# Fitting a nanobody to a DUF504 protein

How does a binder grip a surface where oily side chains lie beside charged ones? Hydrophobic groups favor close-fitting cover, while charged groups need water or polar partners. This site on a DUF504 domain-containing protein from Pyrodictiaceae presents both to a nanobody. All structures and binding outcomes here are computed, not measured.

Target: MCTRVIVGRKRGVIEEQLRRIIYGNKCLNCTILVVDRARTVGYREIPASVIVKVTQSYLVLKDGTIIPLHRILCIKDERGNIIWKR

Starting nanobody: QVQLVESGGGSVQPGGSLRLSCVVSGYTSSIFFYGWFRQVPGKGLEWVSGIEGKDGDSYYADSVKGRFTISQDNAKNTVYLQMNSLKPEDTAMYYCAAVEKDEDDDADYKYWGKGTQVTVSS

Predicted complex (target, then binder):
Amino acid sequence: MCTRVIVGRKRGVIEEQLRRIIYGNKCLNCTILVVDRARTVGYREIPASVIVKVTQSYLVLKDGTIIPLHRILCIKDERGNIIWKR
Amino acid sequence: QVQLVESGGGSVQPGGSLRLSCVVSGYTSSIFFYGWFRQVPGKGLEWVSGIEGKDGDSYYADSVKGRFTISQDNAKNTVYLQMNSLKPEDTAMYYCAAVEKDEDDDADYKYWGKGTQVTVSS
Repeated sequence: MCTRVIVGRKRGVIEEQLRRIIYGNKCLNCTILVVDRARTVGYREIPASVIVKVTQSYLVLKDGTIIPLHRILCIKDERGNIIWKR
Repeated sequence: QVQLVESGGGSVQPGGSLRLSCVVSGYTSSIFFYGWFRQVPGKGLEWVSGIEGKDGDSYYADSVKGRFTISQDNAKNTVYLQMNSLKPEDTAMYYCAAVEKDEDDDADYKYWGKGTQVTVSS
């Protein structure tokens, strides 16, 4: 699922990374892994392409879904490499 | 804990306008996002528009962009949906919904009104 990253990262870092991806078009094929207790595996994958807004506290998706930033486990690039991890 | 009451629905000719209201009451301090959804009988729910609570960024489904405007009046605890240039395909039951902040789960639309009917026909 997600490999632990060696570095003390803060929530502000996740917002900045997401803003680079979404608003800077830095990784249109990235996927965001988020906690999802309704799923047997406990998480779901969200394509970066369906995110329309990044705020300090949450994401807004194209279908009106709201994802709190603290639910994000990691971000993968198109090759499957972890580029950010909680 | 939170109650939502929609009003303002009705019948209108194509090209007409309606304004829906959603009055919010109860313990609203944890509510940070509101949405409008619609449902045609026999079909699933379709998200229409959403608005962030305090500072009000607005979001729209592609099918309504440029025609619908969501807004809020925090002093009145009311969310509005101004619907212009209405089309027959906008005919549906419209629901207001609210998202509560929850650290342990996804932020779901937890609270729902009972809906107000919008009918667009010639």

Numbering is sequential along each chain, not by an antibody scheme. Initially, the binder's Phe32, Phe33, Trp47, Tyr59 and Tyr109 cover target strand residues, among them Tyr58, Val60, Gly64 and Ile66. Binder Asp57 and Asp106 form salt bridges with target Lys53 and Arg71, respectively.

Each candidate mutates the reference, the best design so far, and is compared with it.

## 1. Y59R+D104H

What do Y59R in CDR2 and D104H in CDR3 do together? Predicted binding is greatly reduced. Binder Tyr59 lies against target Lys53 and Val60, while Asp104 only grazes target Arg37 and Arg71. The candidate has no reliable pose. Replacing a ring with a positive charge beside lysine may be costly, but neither mutation is tested alone.

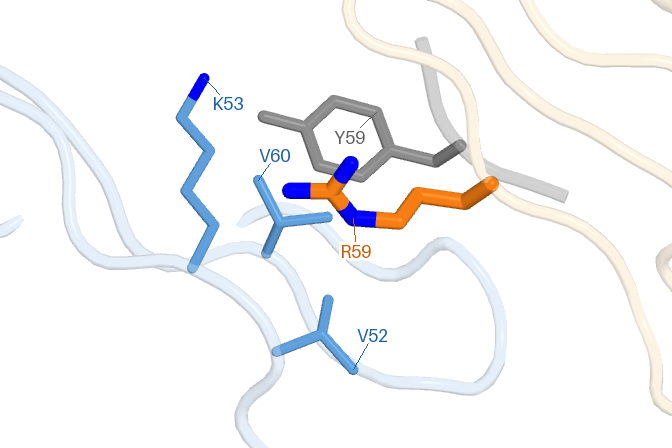
Y59R near target Val52, Lys53 and Val60, with the old side chain gray, the new one orange and target residues blue. Throughout, dashed lines are the polar contacts of just the one model drawn; the text counts only contacts that most of the models share.

## 2. D104E

How does the longer acid of D104E fare? It is predicted to be tolerated. Glutamate, like aspartate, just brushes target Arg37 and Arg71, so the extra reach adds no firm contact. The reference stays.

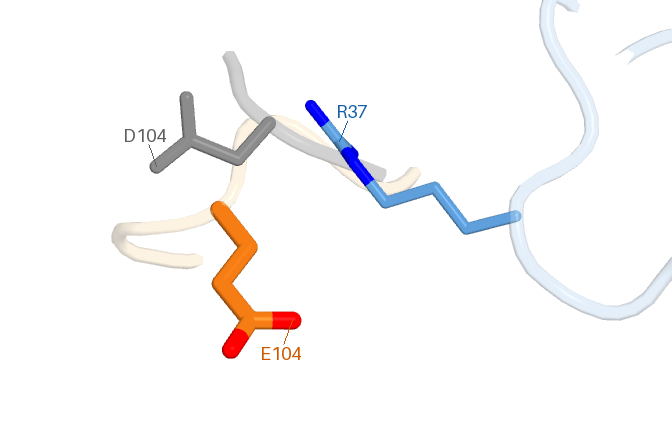
D104E beside target Arg37.

## 3. V99L

What follows from V99L in CDR3? The modelled interaction gets weaker. Binder Val99 lightly touches target Ile66, and with leucine the complex cannot be placed confidently. The larger, differently branched side chain may fit poorly here.

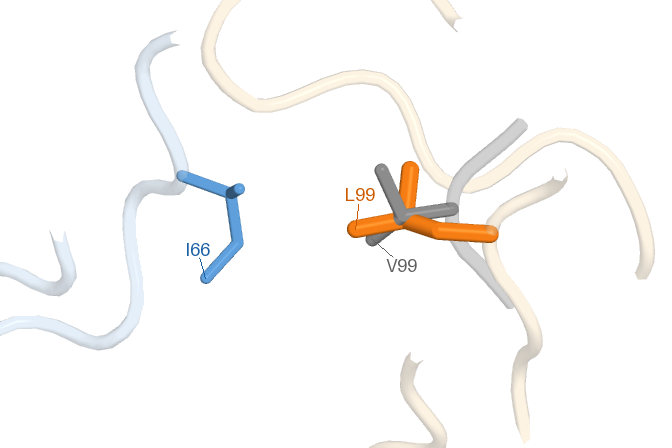
V99L beside target Ile66.

## 4. E103T+D104P

How does CDR3 respond to E103T+D104P? The pair is predicted to be severely damaging. Binder Glu103 has no steady target contact and Asp104 only marginal ones, so lost contacts hardly explain why no dependable pose emerges. Proline's restricted backbone or the removal of both negative charges could be responsible.

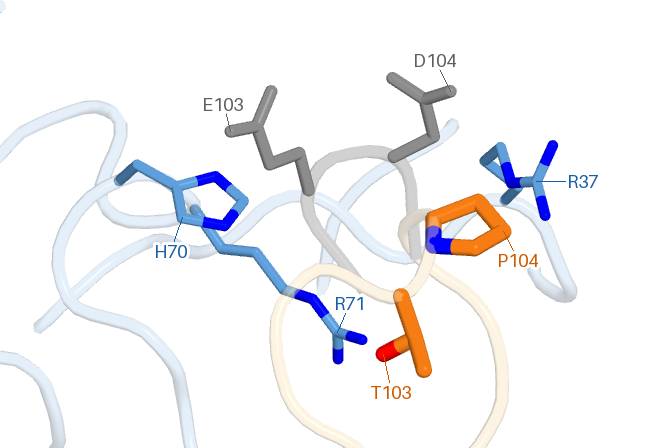
E103T+D104P near target Arg37, His70 and Arg71.

## 5. A107G

What happens when A107G removes a CDR3 methyl group? Predicted binding is essentially unchanged. Binder Ala107 rests on target Ile66 and Pro68, whereas glycine only skims these and Arg71. The methyl seems dispensable, but the reference keeps it.

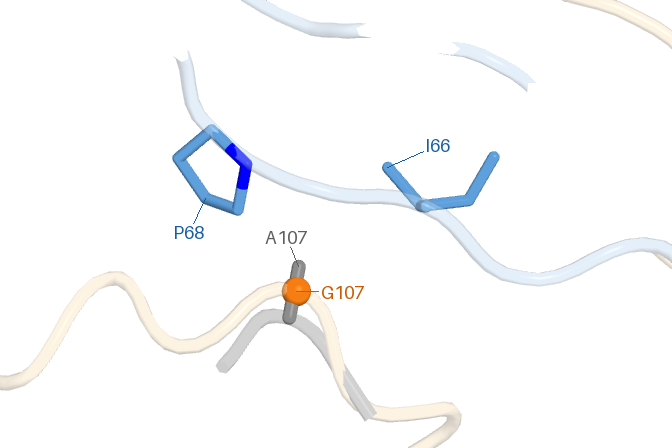
A107G beside target Ile66 and Pro68.

## 6. G53R

What is the effect of G53R in CDR2? It is predicted to be advantageous, and the candidate becomes the reference. Neither glycine nor arginine steadily touches the target, so contacts do not explain the gain. An indirect effect on loop shape is possible.

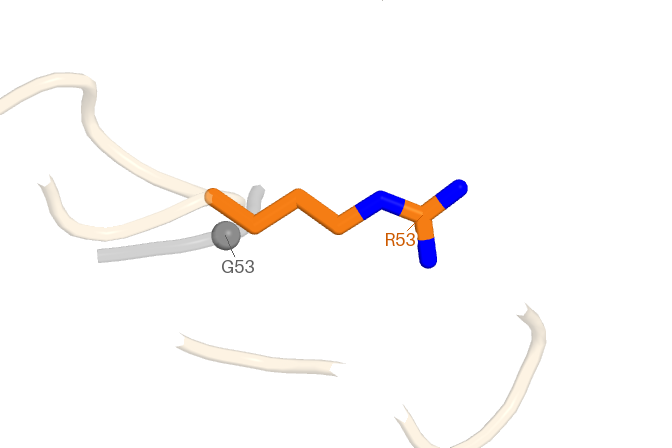
G53R, with no target residue close enough to draw.

## 7. D105K

How does the charge reversal D105K in CDR3 fare? The modelled interaction gets much weaker. Binder Asp105 sits against target His70, and the lysine candidate finds no convincing pose. In this version of the loop, lysine may be poorly placed near target Arg37 and Arg71.

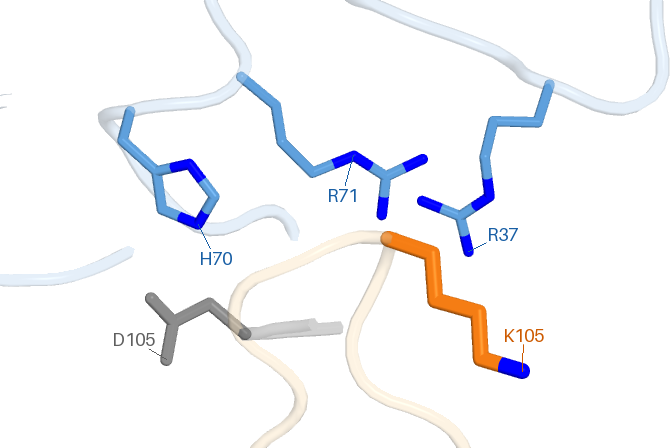
D105K laid onto the earlier design's pose, near target Arg37, His70 and Arg71.

## 8. D106G

What does removing a CDR3 side chain with D106G do? Predicted binding is about the same, so the reference stands. Binder Asp106 forms salt bridges with target Arg37 and Arg71, while glycine merely brushes Pro68 and Arg71. Binder Asp104 gains a backbone hydrogen bond to target Arg71, which may offset the loss.

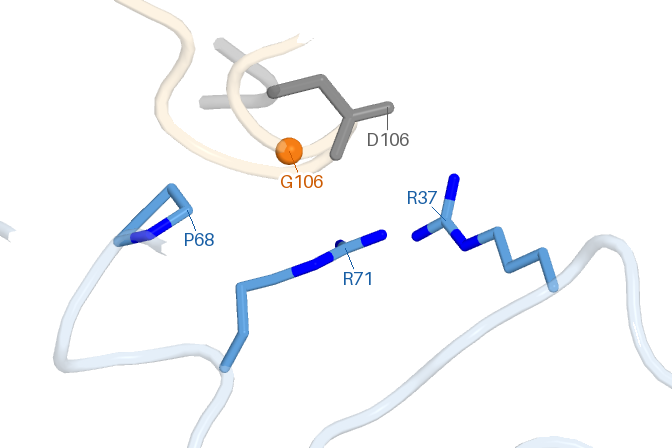
D106G near target Arg37, Pro68 and Arg71.

## 9. F32P+D105K

What if F32P in CDR1 accompanies D105K? Predicted binding is reduced, and the pose shifts. Proline keeps Phe32's contact with target Tyr58 but loses Ile66. Position 105 trades target His70 for a backbone hydrogen bond to Arg71.

Binder Phe33 gains target Tyr58, and binder Asp106 gains Thr65 and a salt bridge to Arg44. However, binder Glu52 loses its hydrogen bond to target Tyr58, Tyr59 loses Val52, and Ala107 loses Pro68. The new contacts apparently fail to compensate.

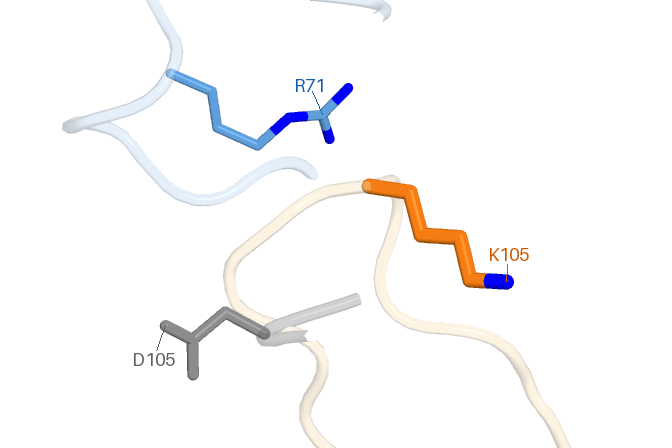
D105K beside target Arg71, with the old binder laid onto the new pose.

## 10. D106A+A107P

What comes of D106A+A107P in CDR3? These mutations are predicted to be highly damaging. In the reference, Asp106 pairs with target Arg37 and Arg71, and Ala107 meets Ile66 and Pro68. The candidate's placement is uncertain. Since each position tolerates glycine, a constrained backbone is a likelier cause than the lost contacts.

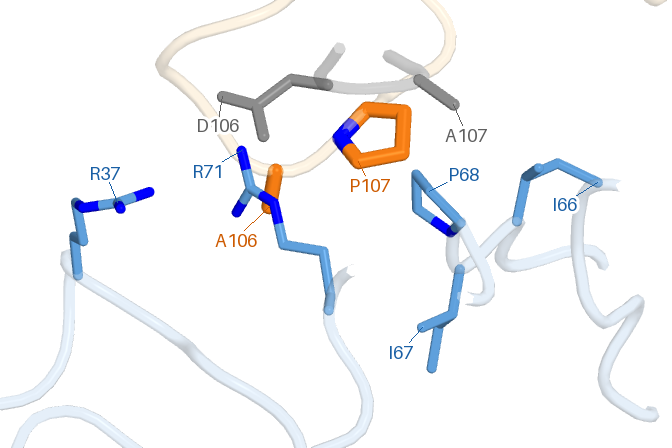
D106A+A107P near target Arg37, Ile66, Ile67, Pro68 and Arg71.

## 11. E52P+D105N

How do E52P in CDR2 and D105N in CDR3 combine? Predicted binding is sharply reduced. Binder Glu52 forms a salt bridge with target Lys53 and hydrogen-bonds to Tyr58, and Asp105 touches His70. No trustworthy pose remains. Proline cannot supply those polar bonds, though asparagine may share the blame.

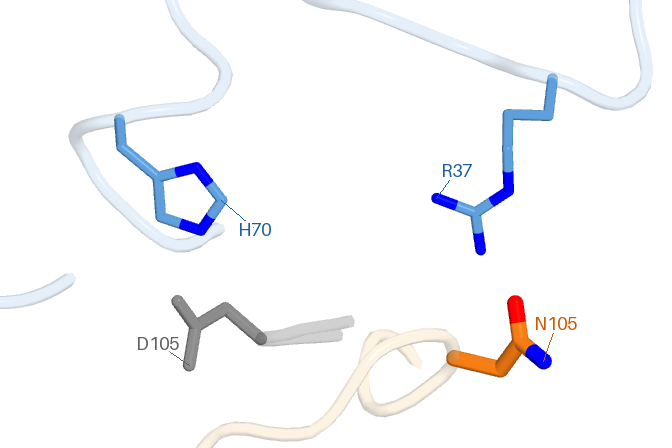
D105N laid onto the earlier design's pose, near target Arg37 and His70.

## 12. Y59E+A107I

What results from Y59E+A107I? The modelled interaction gets far weaker. Binder Tyr59 covers target Val52, Lys53 and Val60, and Ala107 fits against Ile66 and Pro68. The candidate settles into no clear pose. Glutamate may cover the valines poorly, isoleucine may crowd its neighbors, or both.

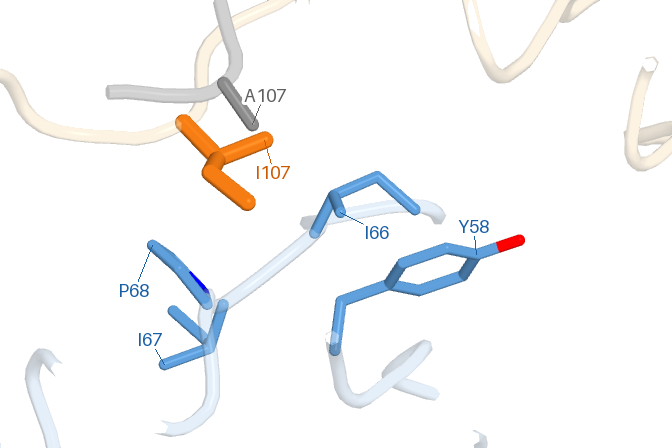
A107I near target Tyr58, Ile66, Ile67 and Pro68.

## 13. Y59W+Y109F

What about the aromatic exchanges Y59W in CDR2 and Y109F in CDR3? Together they are predicted to be very damaging, leaving the pose unresolved. Phenylalanine lacks the hydroxyl with which Tyr109 can bond to the backbone of target Gly64. Tryptophan may fit target Val52, Lys53 and Val60 less well than tyrosine does. The two effects cannot be separated.

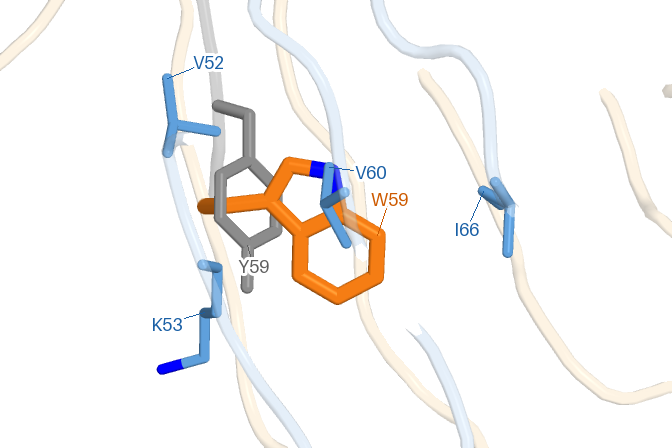
Y59W near target Val52, Lys53, Val60 and Ile66.

## 14. D104E

How does D104E behave in a binder carrying Arg53? Predicted binding is again unchanged. Neither acid holds a steady target contact here, which is consistent with its length mattering little. The reference keeps aspartate.

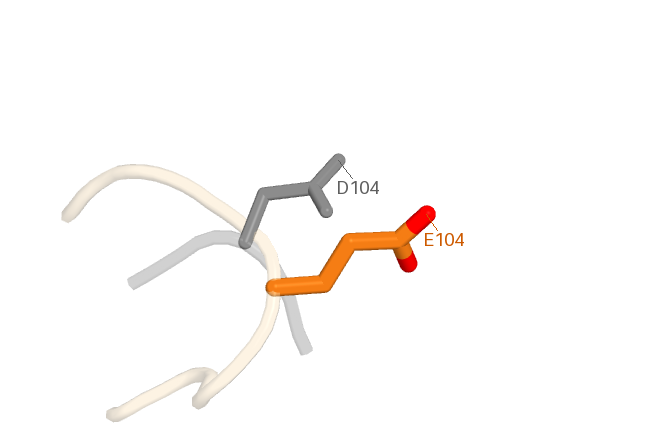
D104E, with no target residue within drawing range.

## 15. E52D+D106G

What does pairing E52D with D106G do? Predicted binding is improved, making this the reference. The shorter Asp52 keeps the hydrogen bond to target Tyr58 but gives up Glu52's close packing there and its salt bridge to Lys53. Gly106 forfeits the bridges to target Arg37 and Arg71, only grazing Pro68 and Arg71.

Binder Phe33 exchanges target Val60 for Tyr58, and binder Asp57 also releases target Lys53. Better seating around Tyr58 may outweigh the lost ion pairs. D106G alone is neutral, so the gain probably comes from E52D or the combination.

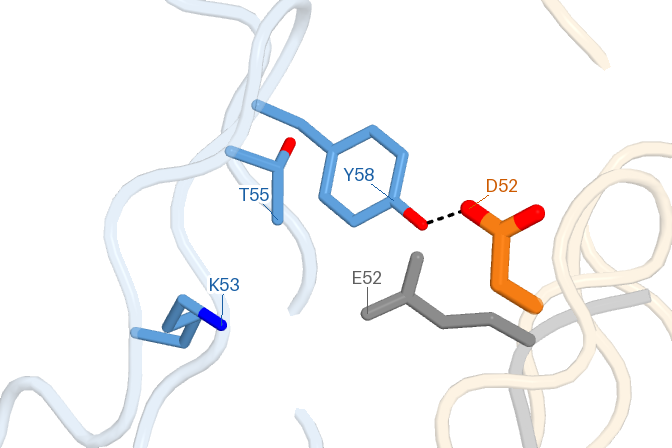
E52D near target Lys53, Thr55 and Tyr58.

## 16. S29P+D105K

What happens with S29P in CDR1 alongside D105K? The modelled interaction gets stronger, and both mutations enter the reference. Position 29 has no steady target contact before or after. Here Asp105 has a salt bridge to target Arg37 and a backbone hydrogen bond to Arg71, whereas Lys105 only skims Val35, Asp36 and Arg71.

Meanwhile, binder Val99 settles against target Ile66, and Glu103 gains backbone hydrogen bonds to Arg37 and Arg71. Given candidates 7 and 9, lysine's effect seems to depend on its surroundings, perhaps the flexible Gly106. Neither mutation can be credited alone.

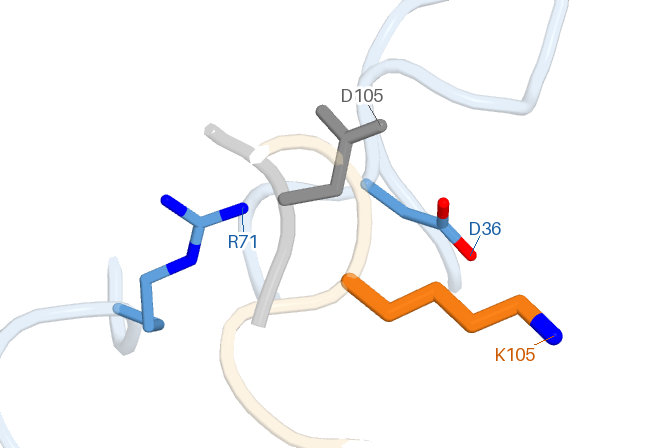
D105K near target Asp36 and Arg71, with the old binder laid onto the new pose.

## 17. G106R

What does G106R do in this CDR3? It is predicted to be strongly damaging. Glycine brushes target Pro68 and Arg71, and arginine brushes only Arg71. Binder Val99 loses target Ile66, and both Glu103 and Asp104 lose backbone hydrogen bonds to target Arg37. The side chain appears to disturb the loop's fit.

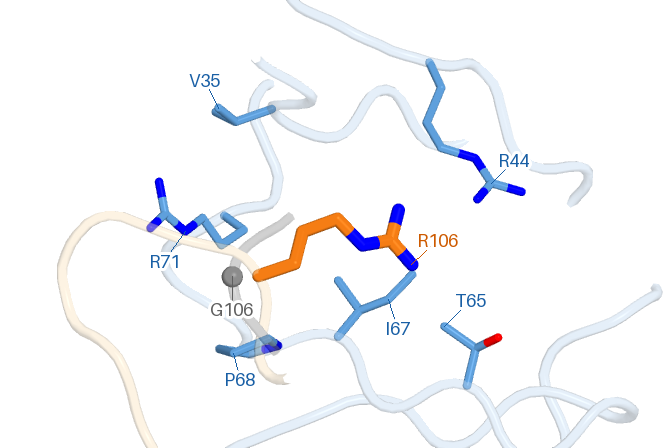
G106R amid target Val35, Arg44, Thr65, Ile67, Pro68 and Arg71.

## 18. G106D

And what of G106D, which restores the starting residue? Predicted binding is greatly reduced. Aspartate replaces glycine's light contacts with a salt bridge to target Arg44, yet the same contacts with Ile66 and Arg37 vanish. Since both charges do similar harm, this loop arrangement probably needs glycine's small size or backbone freedom.

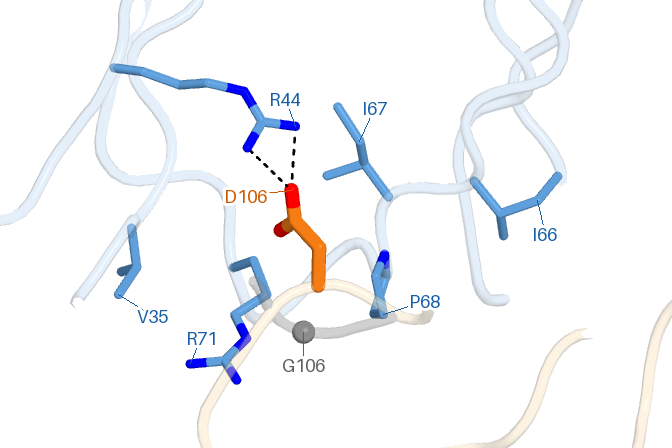
G106D amid target Val35, Arg44, Ile66, Ile67, Pro68 and Arg71.

## What this target asks of a binder

Candidate 16 is the best overall, carrying S29P+E52D+G53R+D105K+D106G. Its interface is confidently modelled, and its predicted binding is greatly improved over the start.

Final nanobody: QVQLVESGGGSVQPGGSLRLSCVVSGYTPSIFFYGWFRQVPGKGLEWVSGIDRKDGDSYYADSVKGRFTISQDNAKNTVYLQMNSLKPEDTAMYYCAAVEKDEDKGADYKYWGKGTQVTVSS

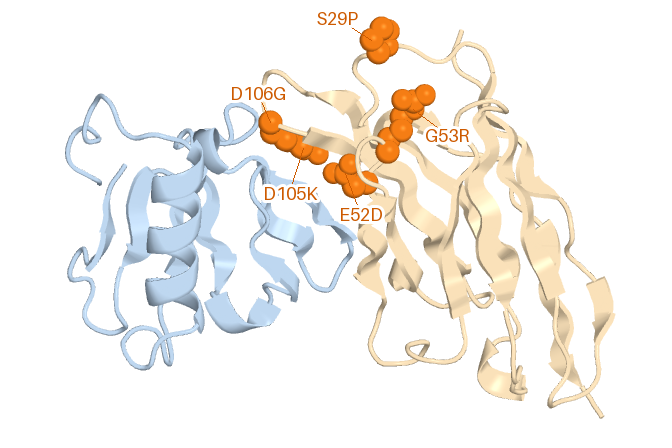
The final complex, with the target pale blue, the binder pale orange and side chains that differ from the start as orange spheres.

The predictions favor aromatic cover for the target's strands. Binder Phe32 and Phe33 meet target Tyr58 and Ile66, Trp47 meets Val60, Asp63 and Gly64, and Tyr59 meets Lys53 and Val60. Binder Asp52 supplies a short hydrogen-bonding partner for target Tyr58, and Tyr109 bonds to the backbone of Gly64.

In CDR3, they favor compact side chains: Val99 against target Ile66, and Ala107 against Ile66 and Pro68. Target Arg37 and Arg71 are held by backbone hydrogen bonds involving binder Glu103 and Asp104, in a loop that carries Lys105 and Gly106. Binder Arg53 helps without a steady contact.

The models disfavor leucine at binder position 99, Lys105 in the earlier loop, and arginine or aspartate at 106 in the final one. Replacing Tyr59 or Tyr109, or putting proline at 32, 52, 104 or 107, also looks risky, though that evidence comes only from paired mutations. Above all, the predictions argue against gaining a salt bridge at the expense of the loop's fit.